# Fitting a nanobody to a KTSC domain-containing protein

Our target was a KTSC domain-containing protein from Sphingobacteriaceae, possibly just one domain of it: MLKEATITLRGKTTTIKYIVVGVDKIDHAIVTWENGERTTFYKGLYGVKNRWETKDMPADLIDLLSEIFEKETPVQMDVDIYG

Our starting binder was this nanobody: QVQLVESGGGLVQAGGSLRLSCAVSGRTSSINAMGWFRQAPGKEREFVAGILSVLGMTYVADSAKGRFTISRDNAKNSVYLQMDSLKPEDTALYYCAADQGDTGYIRFSADYDYYWGQGTQVTVSS

Predicted complex (target, then binder):
């Protein structure tokens, strides 16, 4: 069952469905928008830690979604502290 | 709370094919992902292929790309691994795995907290 989140951006509120997936140390998030379209965001795509990006998305949306996806990612941040 | 039953393993010659099946029973409504893992003698359990239950997206390990295909039958809560062009290096105990559900995060890795089957042996001879 996909997670749901309600986001507000520029005064508009929308609901997304999403799942965060890790494969071979690559984390990505798959978002289904209200219109049924899907977008995949990749953690660290351009080398920024904990930033989940895709091509041609506004930075404020990227920041908002990155907070949501980081809350789903388990305690691997503790490994970074010790590493 | 979830039971996984693998079948379809066996002995096959190199270049041959096998189809593995995994039937899932119990509390299945929260399963978000299923997959196949394998463990060869003296090696760690490794990811082979995985599938997301709702989205239908699939992931295949580099060692199996172009040779193995994962598919599902949602009505039967079953996952299949079609293995073609088998090599002796594919010899391993193959495990079906299902995520424990109710999270927004799935990891296709052997150390993720899956429900595991007992495994089915695949042996590929020269």
């Amino acid at each position: 069952m996909l997670k749901e989140a309600t986001i507000t951006l520029r005064g508009k509120t929308t609901t997304i469905k999403y799942i965060v997936v890790g494969v071979d140390k690559i984390d990505h998030a798959i978002v289904t928008w209200e219109n049924g379209e899907r977008t995949t965001f990749y953690k660290g795509l351009y080398g920024v830690k904990n930033r989940w990006e895709t091509k041609d998305m506004p930075a404020d949306l990227i920041d908002l979604l990155s907070e949501i996806f980081e809350k789903e990612t388990p305690v691997q941040m503790d490994v970074d502290i010790y590493g | 709370q979830v039971q996984l039953v693998e079948s379809g393993g066996g002995l096959v010659q190199a270049g041959g094919s096998l189809r593995l099946s995994c039937a899932v029973s119990g509390r299945t409504s929260s399963i978000n992902a299923m997959g196949w893992f394998r463990q060869a003698p003296g090696k760690e359990r490794e990811f082979v292929a995985g599938i997301l239950s709702v989205l239908g997206m699939t992931y295949v390990a580099d060692s199996a790309k172009g040779r193995f295909t994962i598919s599902r039958d949602n009505a039967k809560n079953s996952v299949y691994l079609q293995m073609d062009s088998l090599k002796p290096e594919d010899t391993a105990l193959y495990y079906c795995a299902a995520d424990q559900g109710d999270t927004g995060y799935i990891r296709f890795s052997a150390d993720y907290d899956y429900y595991w089957g007992q495994g089915t042996q695949v042996t590929v001879s020269s």

Every structure here was predicted, and every verdict on binding was computed from those models rather than measured. Numbering runs sequentially along each chain, not by an antibody scheme.

Let's begin with the site, which centred on the target strand from K17 to V23. The nanobody's CDR3 paired with it, backbone to backbone, through G104, I106 and F108. CDR2 lay against target L2, V21, V23, H28, I30 and R38, while CDR1 reached target M1. Each candidate was made from the best design so far, the working design, and compared with it.

## I106→V

In the binder's CDR3, I106 rested on target I19 and made backbone hydrogen bonds with target V20 and G22. The predicted interaction benefited from I106→V, and this became the working design.

Valine kept those contacts and added target V21, while binder N32 and L52 both reached target I19. Being one carbon smaller, yet still β-branched and suited to a strand, it probably let its neighbours settle closer.

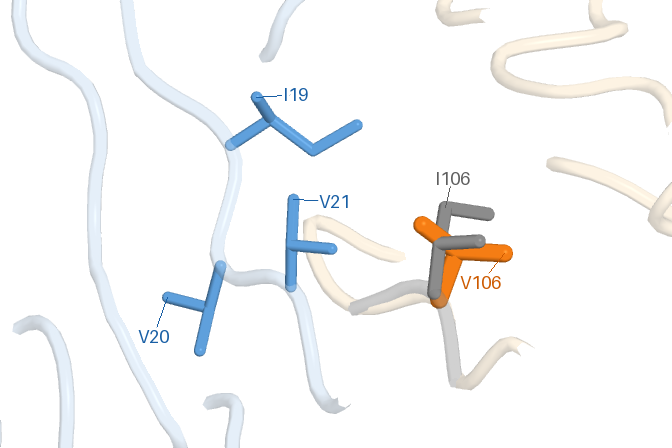
I106→V beside target I19, V20 and V21, with the old side chain gray, the new one orange and target residues blue. The close-ups each come from a single predicted structure, whose polar contacts are dashed; some don't hold up in repeat predictions, and the text doesn't count them.

## Y59→I

Over in CDR2, Y59 covered target V21, V23 and H28 and hydrogen-bonded to that histidine. With isoleucine swapped in, the nanobody ended up a far weaker binder in the prediction.

No reliable bound arrangement emerged. Isoleucine lacks both the broad ring and the hydroxyl, so hydrophobicity alone was apparently not enough.

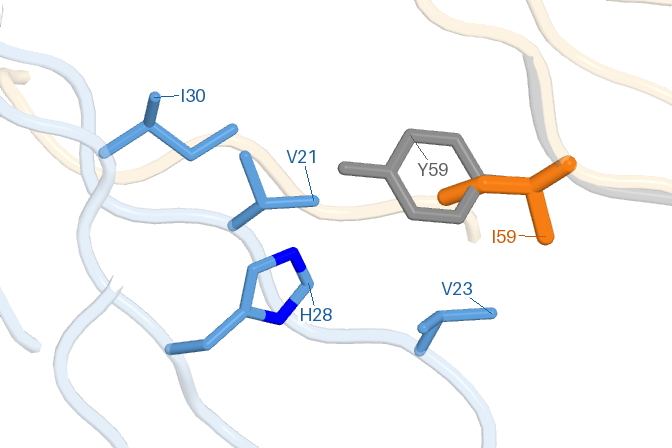
Y59→I, laid onto the earlier design's pose, with target V21, V23, H28 and I30.

## L52→V/T103→D/G104→W/R107→V

Binder L52 touched target I19 and V21, and binder T103 grazed target K3 and E72. The backbone of binder G104 bonded to target V20 and E72, while binder R107 leaned on target G22. With all four mutated, predicted affinity fell.

The tryptophan found target K3, E72 and T73, and the aspartate found target M1. But both new valines made only glancing contact, and binder N32 and V106 lost target I19. Gains at the rim may not have repaid a looser centre.

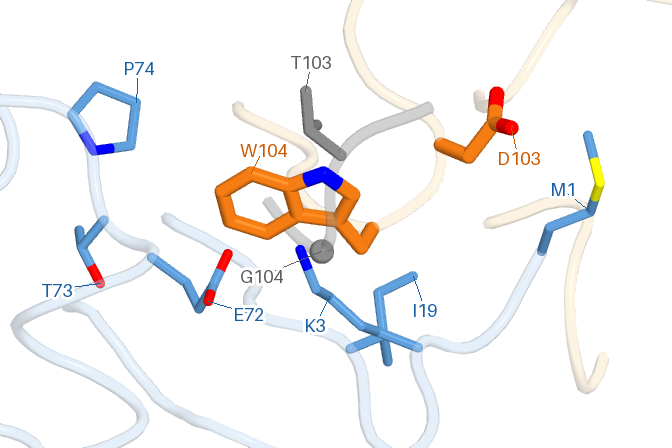
G104→W and T103→D among target M1, K3, E72 and T73.

## N32→L/L52→I/V54→W/G104→R

In CDR1, N32 bonded to the backbone of target M1 and, like binder L52, touched target I19. Binder V54 sat on target L2, and binder G104 paired with the strand. The modelled interaction suffered badly when these four changed.

The nanobody could not be placed with confidence, leaving no contacts to tell us which mutation mattered.

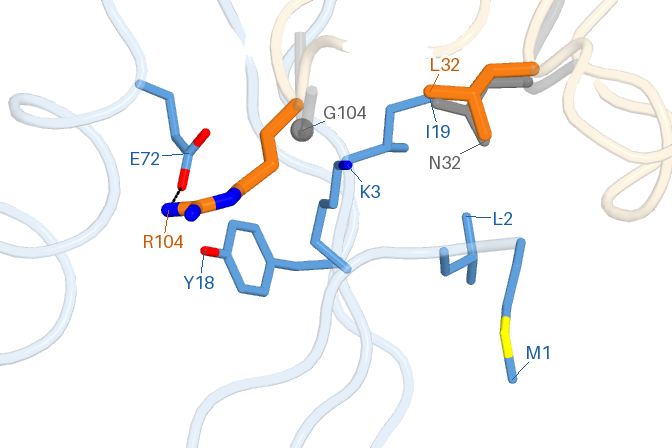
G104→R and N32→L with target M1, L2, K3, Y18, I19 and E72.

## S29→F/S53→R/G101→R/V106→I

Binder S29 only brushed target M1, binder S53 and G101 had no stable partners, and binder V106 lay on target I19 and V21. Swapping in this set gave a weaker predicted binder.

The phenylalanine and arginines found nothing lasting to hold. Binder Y105 gained a hydrogen bond to target D27, but position 106 lost target V21, and binder N32 lost target I19. That resembled our first candidate in reverse, although the other mutations may have contributed.

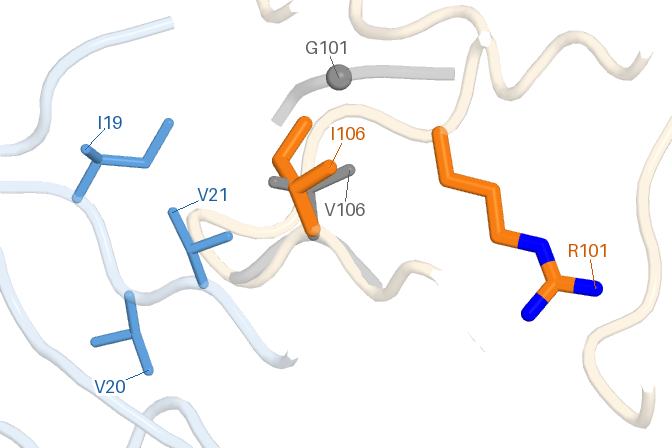
V106→I and G101→R, shown with target I19, V20 and V21.

## L52→I/V54→E

Both of these CDR2 residues made hydrophobic contacts, the leucine with target I19 and V21 and the valine with target L2. For this candidate, predicted affinity rose, and both mutations joined the working design.

Isoleucine kept the same partners. Glutamate still touched target L2, but also hydrogen-bonded to its backbone and formed a salt bridge with target K17. Those polar links offered the likeliest explanation, though neither mutation was tried alone.

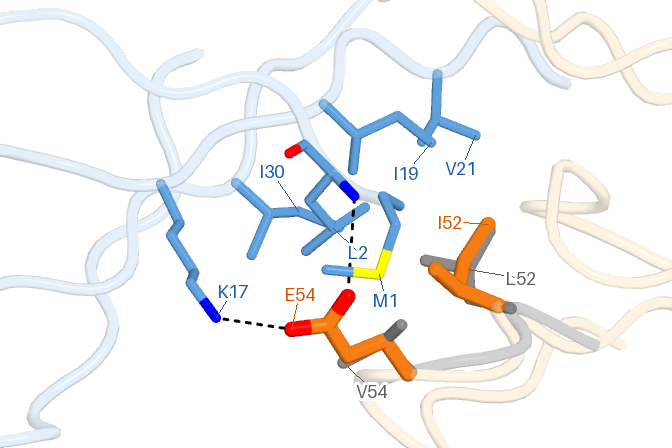
L52→I and V54→E against target L2, K17, I19 and V21.

## N32→K/G104→R

Here positive charges replaced binder N32, which touched target M1 and I19, and binder G104, which bonded to target V20 and E72. The computed interaction suffered severely.

There was no trustworthy pose to inspect. Added charge near the target's amino terminus and its K3 was one possible cause.

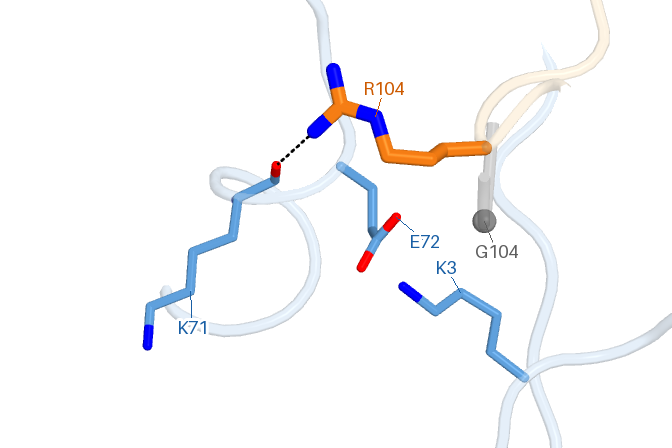
G104→R near target K3, K71 and E72.

## G104→R

Now take the arginine alone, replacing a glycine that held target V20 and E72 purely through its backbone. With this swap, the nanobody was predicted to bind far more weakly.

Arginine kept the bond to target V20 and formed a salt bridge with target E72, but it also sat close to the positive target K3. Binder V106 lost target V21 as well. Repulsion and disturbed packing plausibly outweighed the salt bridge.

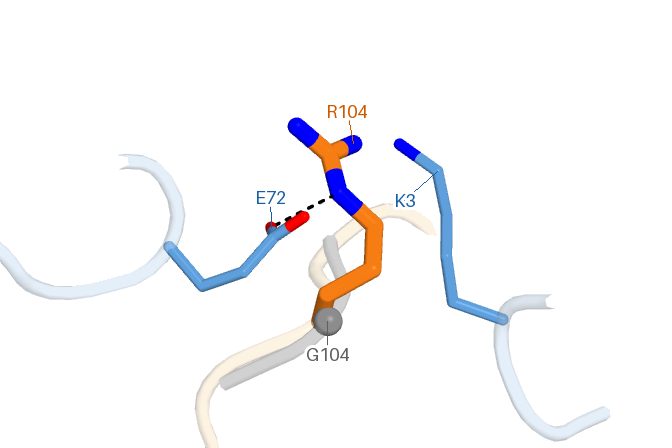
G104→R with target K3 and E72.

## S53→V/G104→R

This candidate replaced the same strand-pairing glycine along with binder S53, which had no consistent target contact. Predicted affinity fell, though less steeply than with arginine alone.

The arginine bridged to target E72 and now also packed against and hydrogen-bonded to target Y18, but target K3 remained close. Valine found no steady partner, so any softening of the loss was presumably indirect.

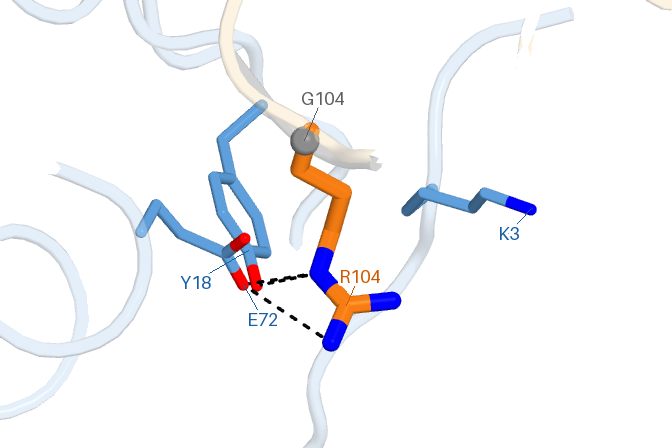
G104→R with target K3, Y18 and E72.

## S53→V/M57→I/G104→R/Y114→W

To that pair were added mutations of binder M57, which rested on target I30, and binder Y114, which had no regular contact. The predicted interaction benefited, and all four mutations entered the working design.

Arginine touched target Y18, bridged to target E72 and bonded to the backbone of target E4, without the close approach to target K3. Binder S29 gained a backbone bond to target M1, while binder N32 traded its bond there for contact with target L2.

Notice that the two additions turned a loss into a gain, although binder I57 simply kept target I30 and binder W114 made no steady contact. They may have favored a better arginine placement, but the contacts did not show how.

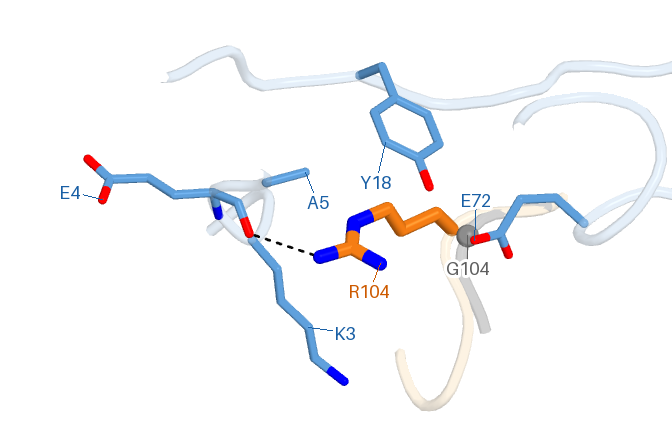
G104→R amid target K3, E4, A5, Y18 and E72.

## S29→T/N32→Y/Y105→R/V106→F

In CDR1, S29 held target M1 and N32 touched target L2 and I19. In CDR3, Y105 spanned target V20, E72, T73 and P74, and V106 paired with the strand. These swaps left a much weaker binder in the model.

Arginine only skimmed target E72, phenylalanine lost the backbone bond to target V20, and binder E54 lost its salt bridge. Removing one ring and crowding in another next door probably disturbed the pairing.

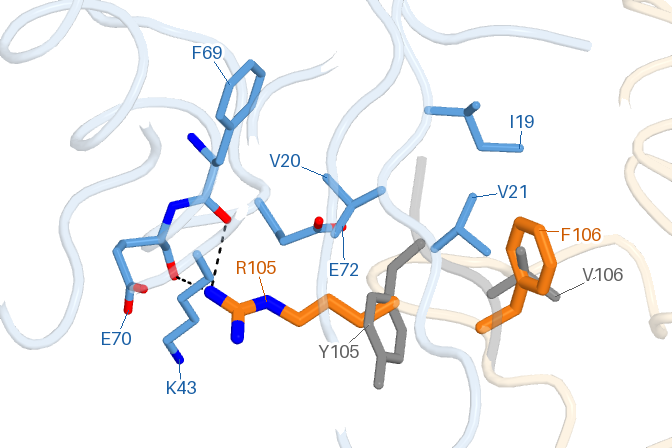
Y105→R and V106→F with target I19, V20, V21 and E72.

## Y105→L

This time binder Y105, lying across target V20, E72, T73 and P74, changed by itself. For the leucine variant, expected affinity fell.

Leucine touched target V20, V21 and T73 but missed target E72 and P74, and binder R104 moved close to target K3. The ring seemed to provide coverage and perhaps helped position the arginine.

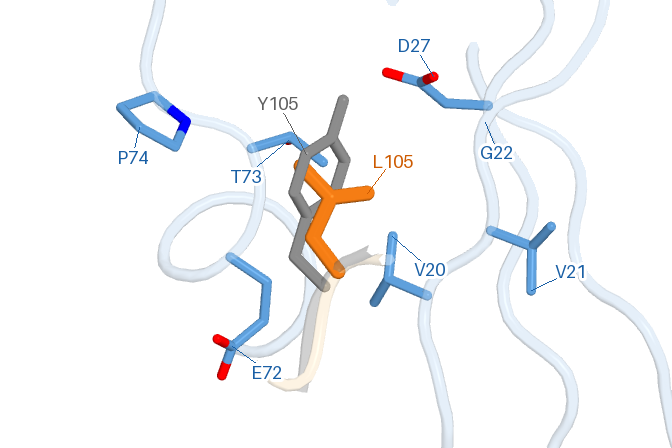
Y105→L beside target V20, V21, E72, T73 and P74.

## L55→I/I57→F/Y59→R/R104→Q

Binder L55 and I57 shared target I30, binder Y59 covered target V21, V23 and H28, and binder R104 linked target E4, Y18 and E72. With these four replaced, the predicted interaction suffered greatly.

Binder R59 kept only target V23. Glutamine, being neutral, could not retain the salt bridge and turned toward target L2 and K3, while binder V106 lost its packing. Several losses likely added up.

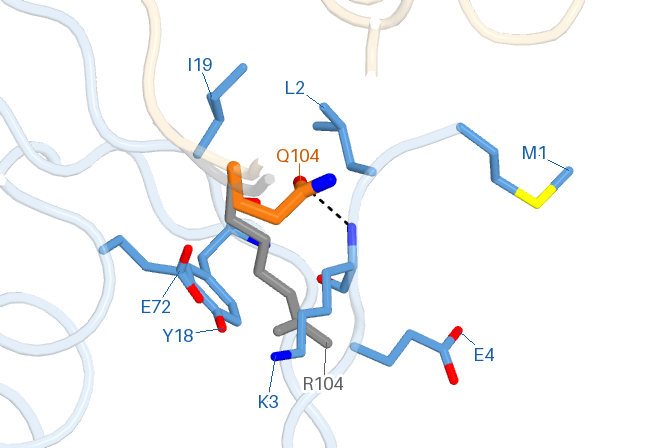
R104→Q with target L2, K3, E4, Y18 and E72.

## I52→L/E54→V/R104→G/V106→I

Here four positions returned to their starting residues. Binder I52 and V106 had shared target I19 and V21, while binder E54 and R104 had bridged to target K17 and E72, respectively. Swapping the originals in produced a weaker predicted binder.

Both salt bridges vanished, and position 106 again lost target V21. The strand pairing survived, suggesting that these side chains collectively added something beyond it.

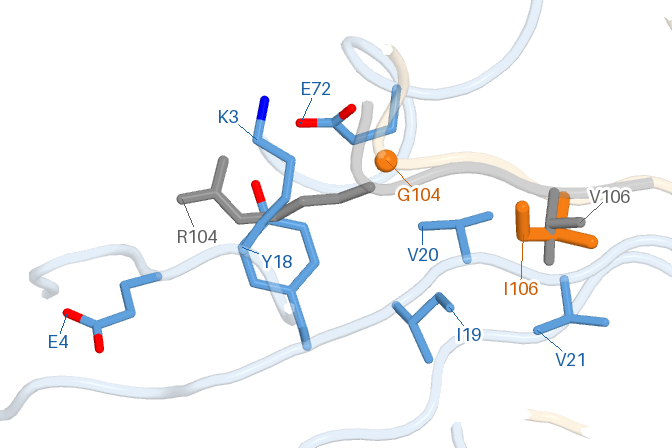
R104→G and V106→I with target E4, Y18, I19, V20, V21 and E72.

## S29→H

Binder S29 met target M1 through a hydrogen bond between backbones. With histidine there, computed affinity stayed about level, and the working design kept serine.

The same bond persisted, as one might expect of a contact that did not use the side chain.

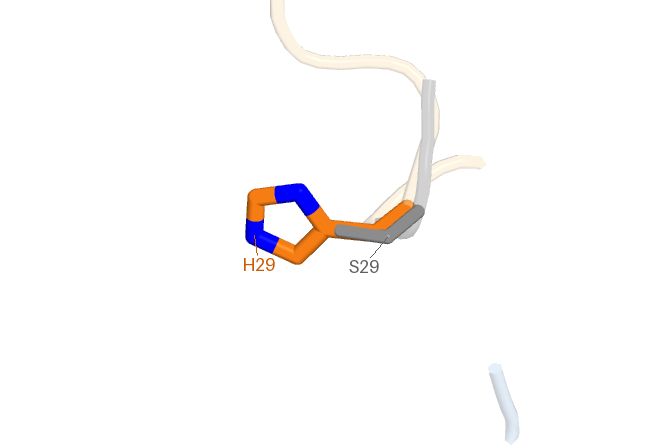
S29→H, with no target residue near enough to be drawn.

## S29→F/E54→K/Y59→F/F108→K

Binder S29 bonded to target M1, and binder E54 bridged to target K17. Binder Y59 and F108 both covered target V21 and V23. The modelled interaction suffered heavily under these mutations.

No dependable pose was found. One lysine would have faced a like charge and the other a hydrophobic patch, while binder F59 lacked the hydroxyl for target H28. Any of these could have contributed.

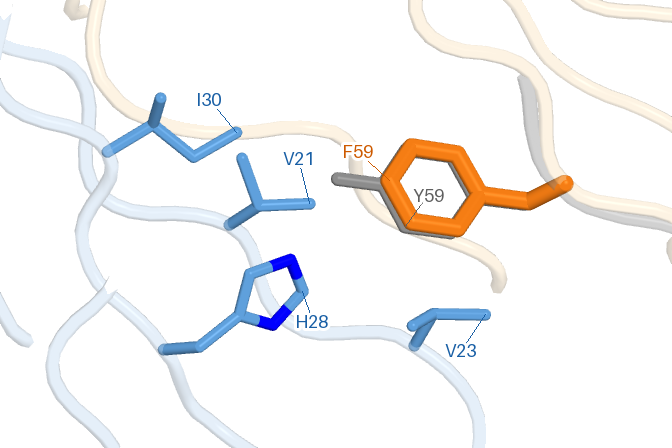
Y59→F, superimposed on the earlier design's pose, with target V21, V23, H28 and I30.

## L55→I

In CDR2, L55 touched target L2, I30 and R38, and its backbone bonded to that arginine. With isoleucine swapped in, the nanobody was predicted to bind much like the working design, which stayed unchanged.

Isoleucine gave up target L2 and the hydrogen bond but still rested on target I30 and R38, which apparently sufficed.

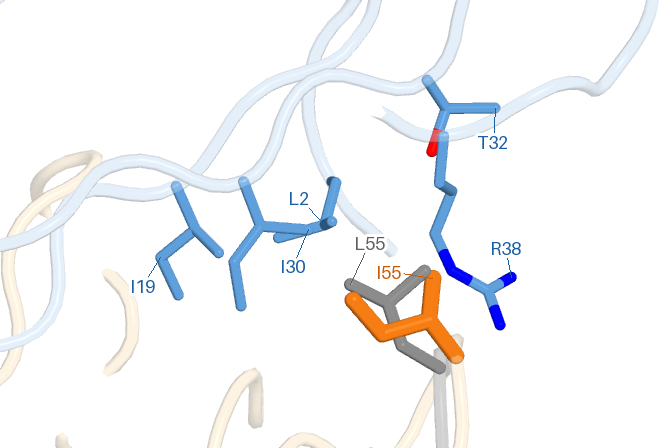
L55→I near target L2, I30 and R38.

## L55→N/Y105→N/V106→L/F108→D

Binder L55 lay on target L2, I30 and R38, while binder Y105, V106 and F108 lined the target strand from I19 to V23. For this candidate, predicted affinity fell sharply.

The model gave no convincing placement. Putting small polar residues in place of three packing side chains probably stripped away too much hydrophobic surface.

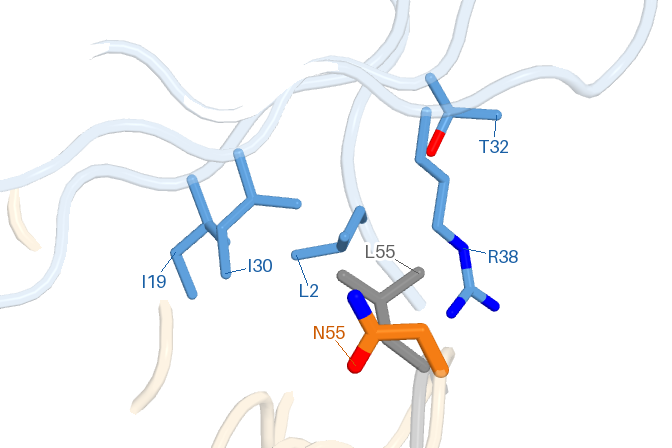
L55→N, overlaid on the earlier design's pose, with target L2, I30 and R38.

## S30→L

In the binder's CDR1, S30 had no persistent contact with the target. The predicted interaction was essentially unaffected by leucine, and the mutation was not kept.

Leucine merely grazed target M1, presumably burying too little surface to matter.

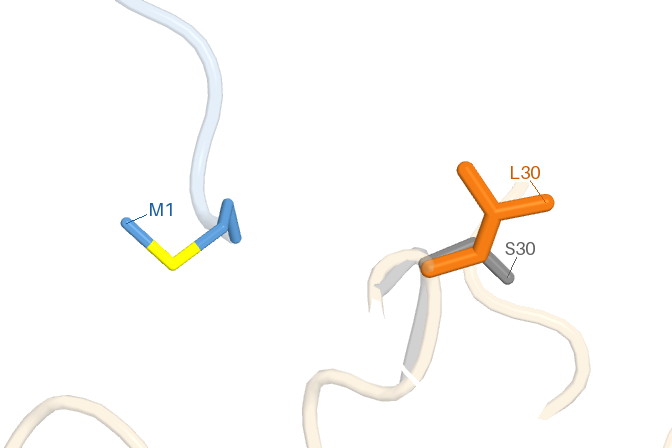
S30→L beside target M1.

## What this target wanted

The best design overall came from the S53→V/M57→I/G104→R/Y114→W candidate, which also carried I106→V and L52→I/V54→E. It had a confidently modelled interface and was predicted to bind far better than the start.

Here is its sequence: QVQLVESGGGLVQAGGSLRLSCAVSGRTSSINAMGWFRQAPGKEREFVAGIIVELGITYVADSAKGRFTISRDNAKNSVYLQMDSLKPEDTALYYCAADQGDTRYVRFSADYDWYWGQGTQVTVSS

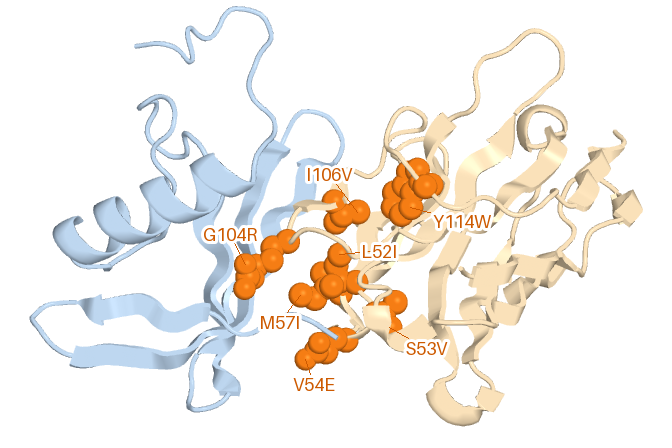
The whole final complex, with the target pale blue, the binder pale orange and side chains that differ from the start as orange spheres.

So what did the predictions favor? At the centre, they favored a CDR3 whose backbone paired with target V20 and G22 through positions 104, 106 and 108. Compact valine suited 106 better than isoleucine, and tyrosine suited 105 better than leucine. Binder Y59 and F108 laid aromatic rings over target V21 and V23, although the phenylalanine was never changed alone.

Around that core, they favored aliphatic side chains at binder positions 52, 55 and 57, and a glutamate at 54 facing target K17. Arginine at 104 was conditional: it appeared in an improved design only when it reached target E72 while staying clear of target K3. Binder positions 29 and 30 tolerated the single mutations tried, without gain.

The predictions argued against removing the rings at 59 and 105 or bringing positive charge close to target K3. More tentatively, since these came in groups, they disfavored larger side chains at 106, charge at 108 and replacements for binder N32.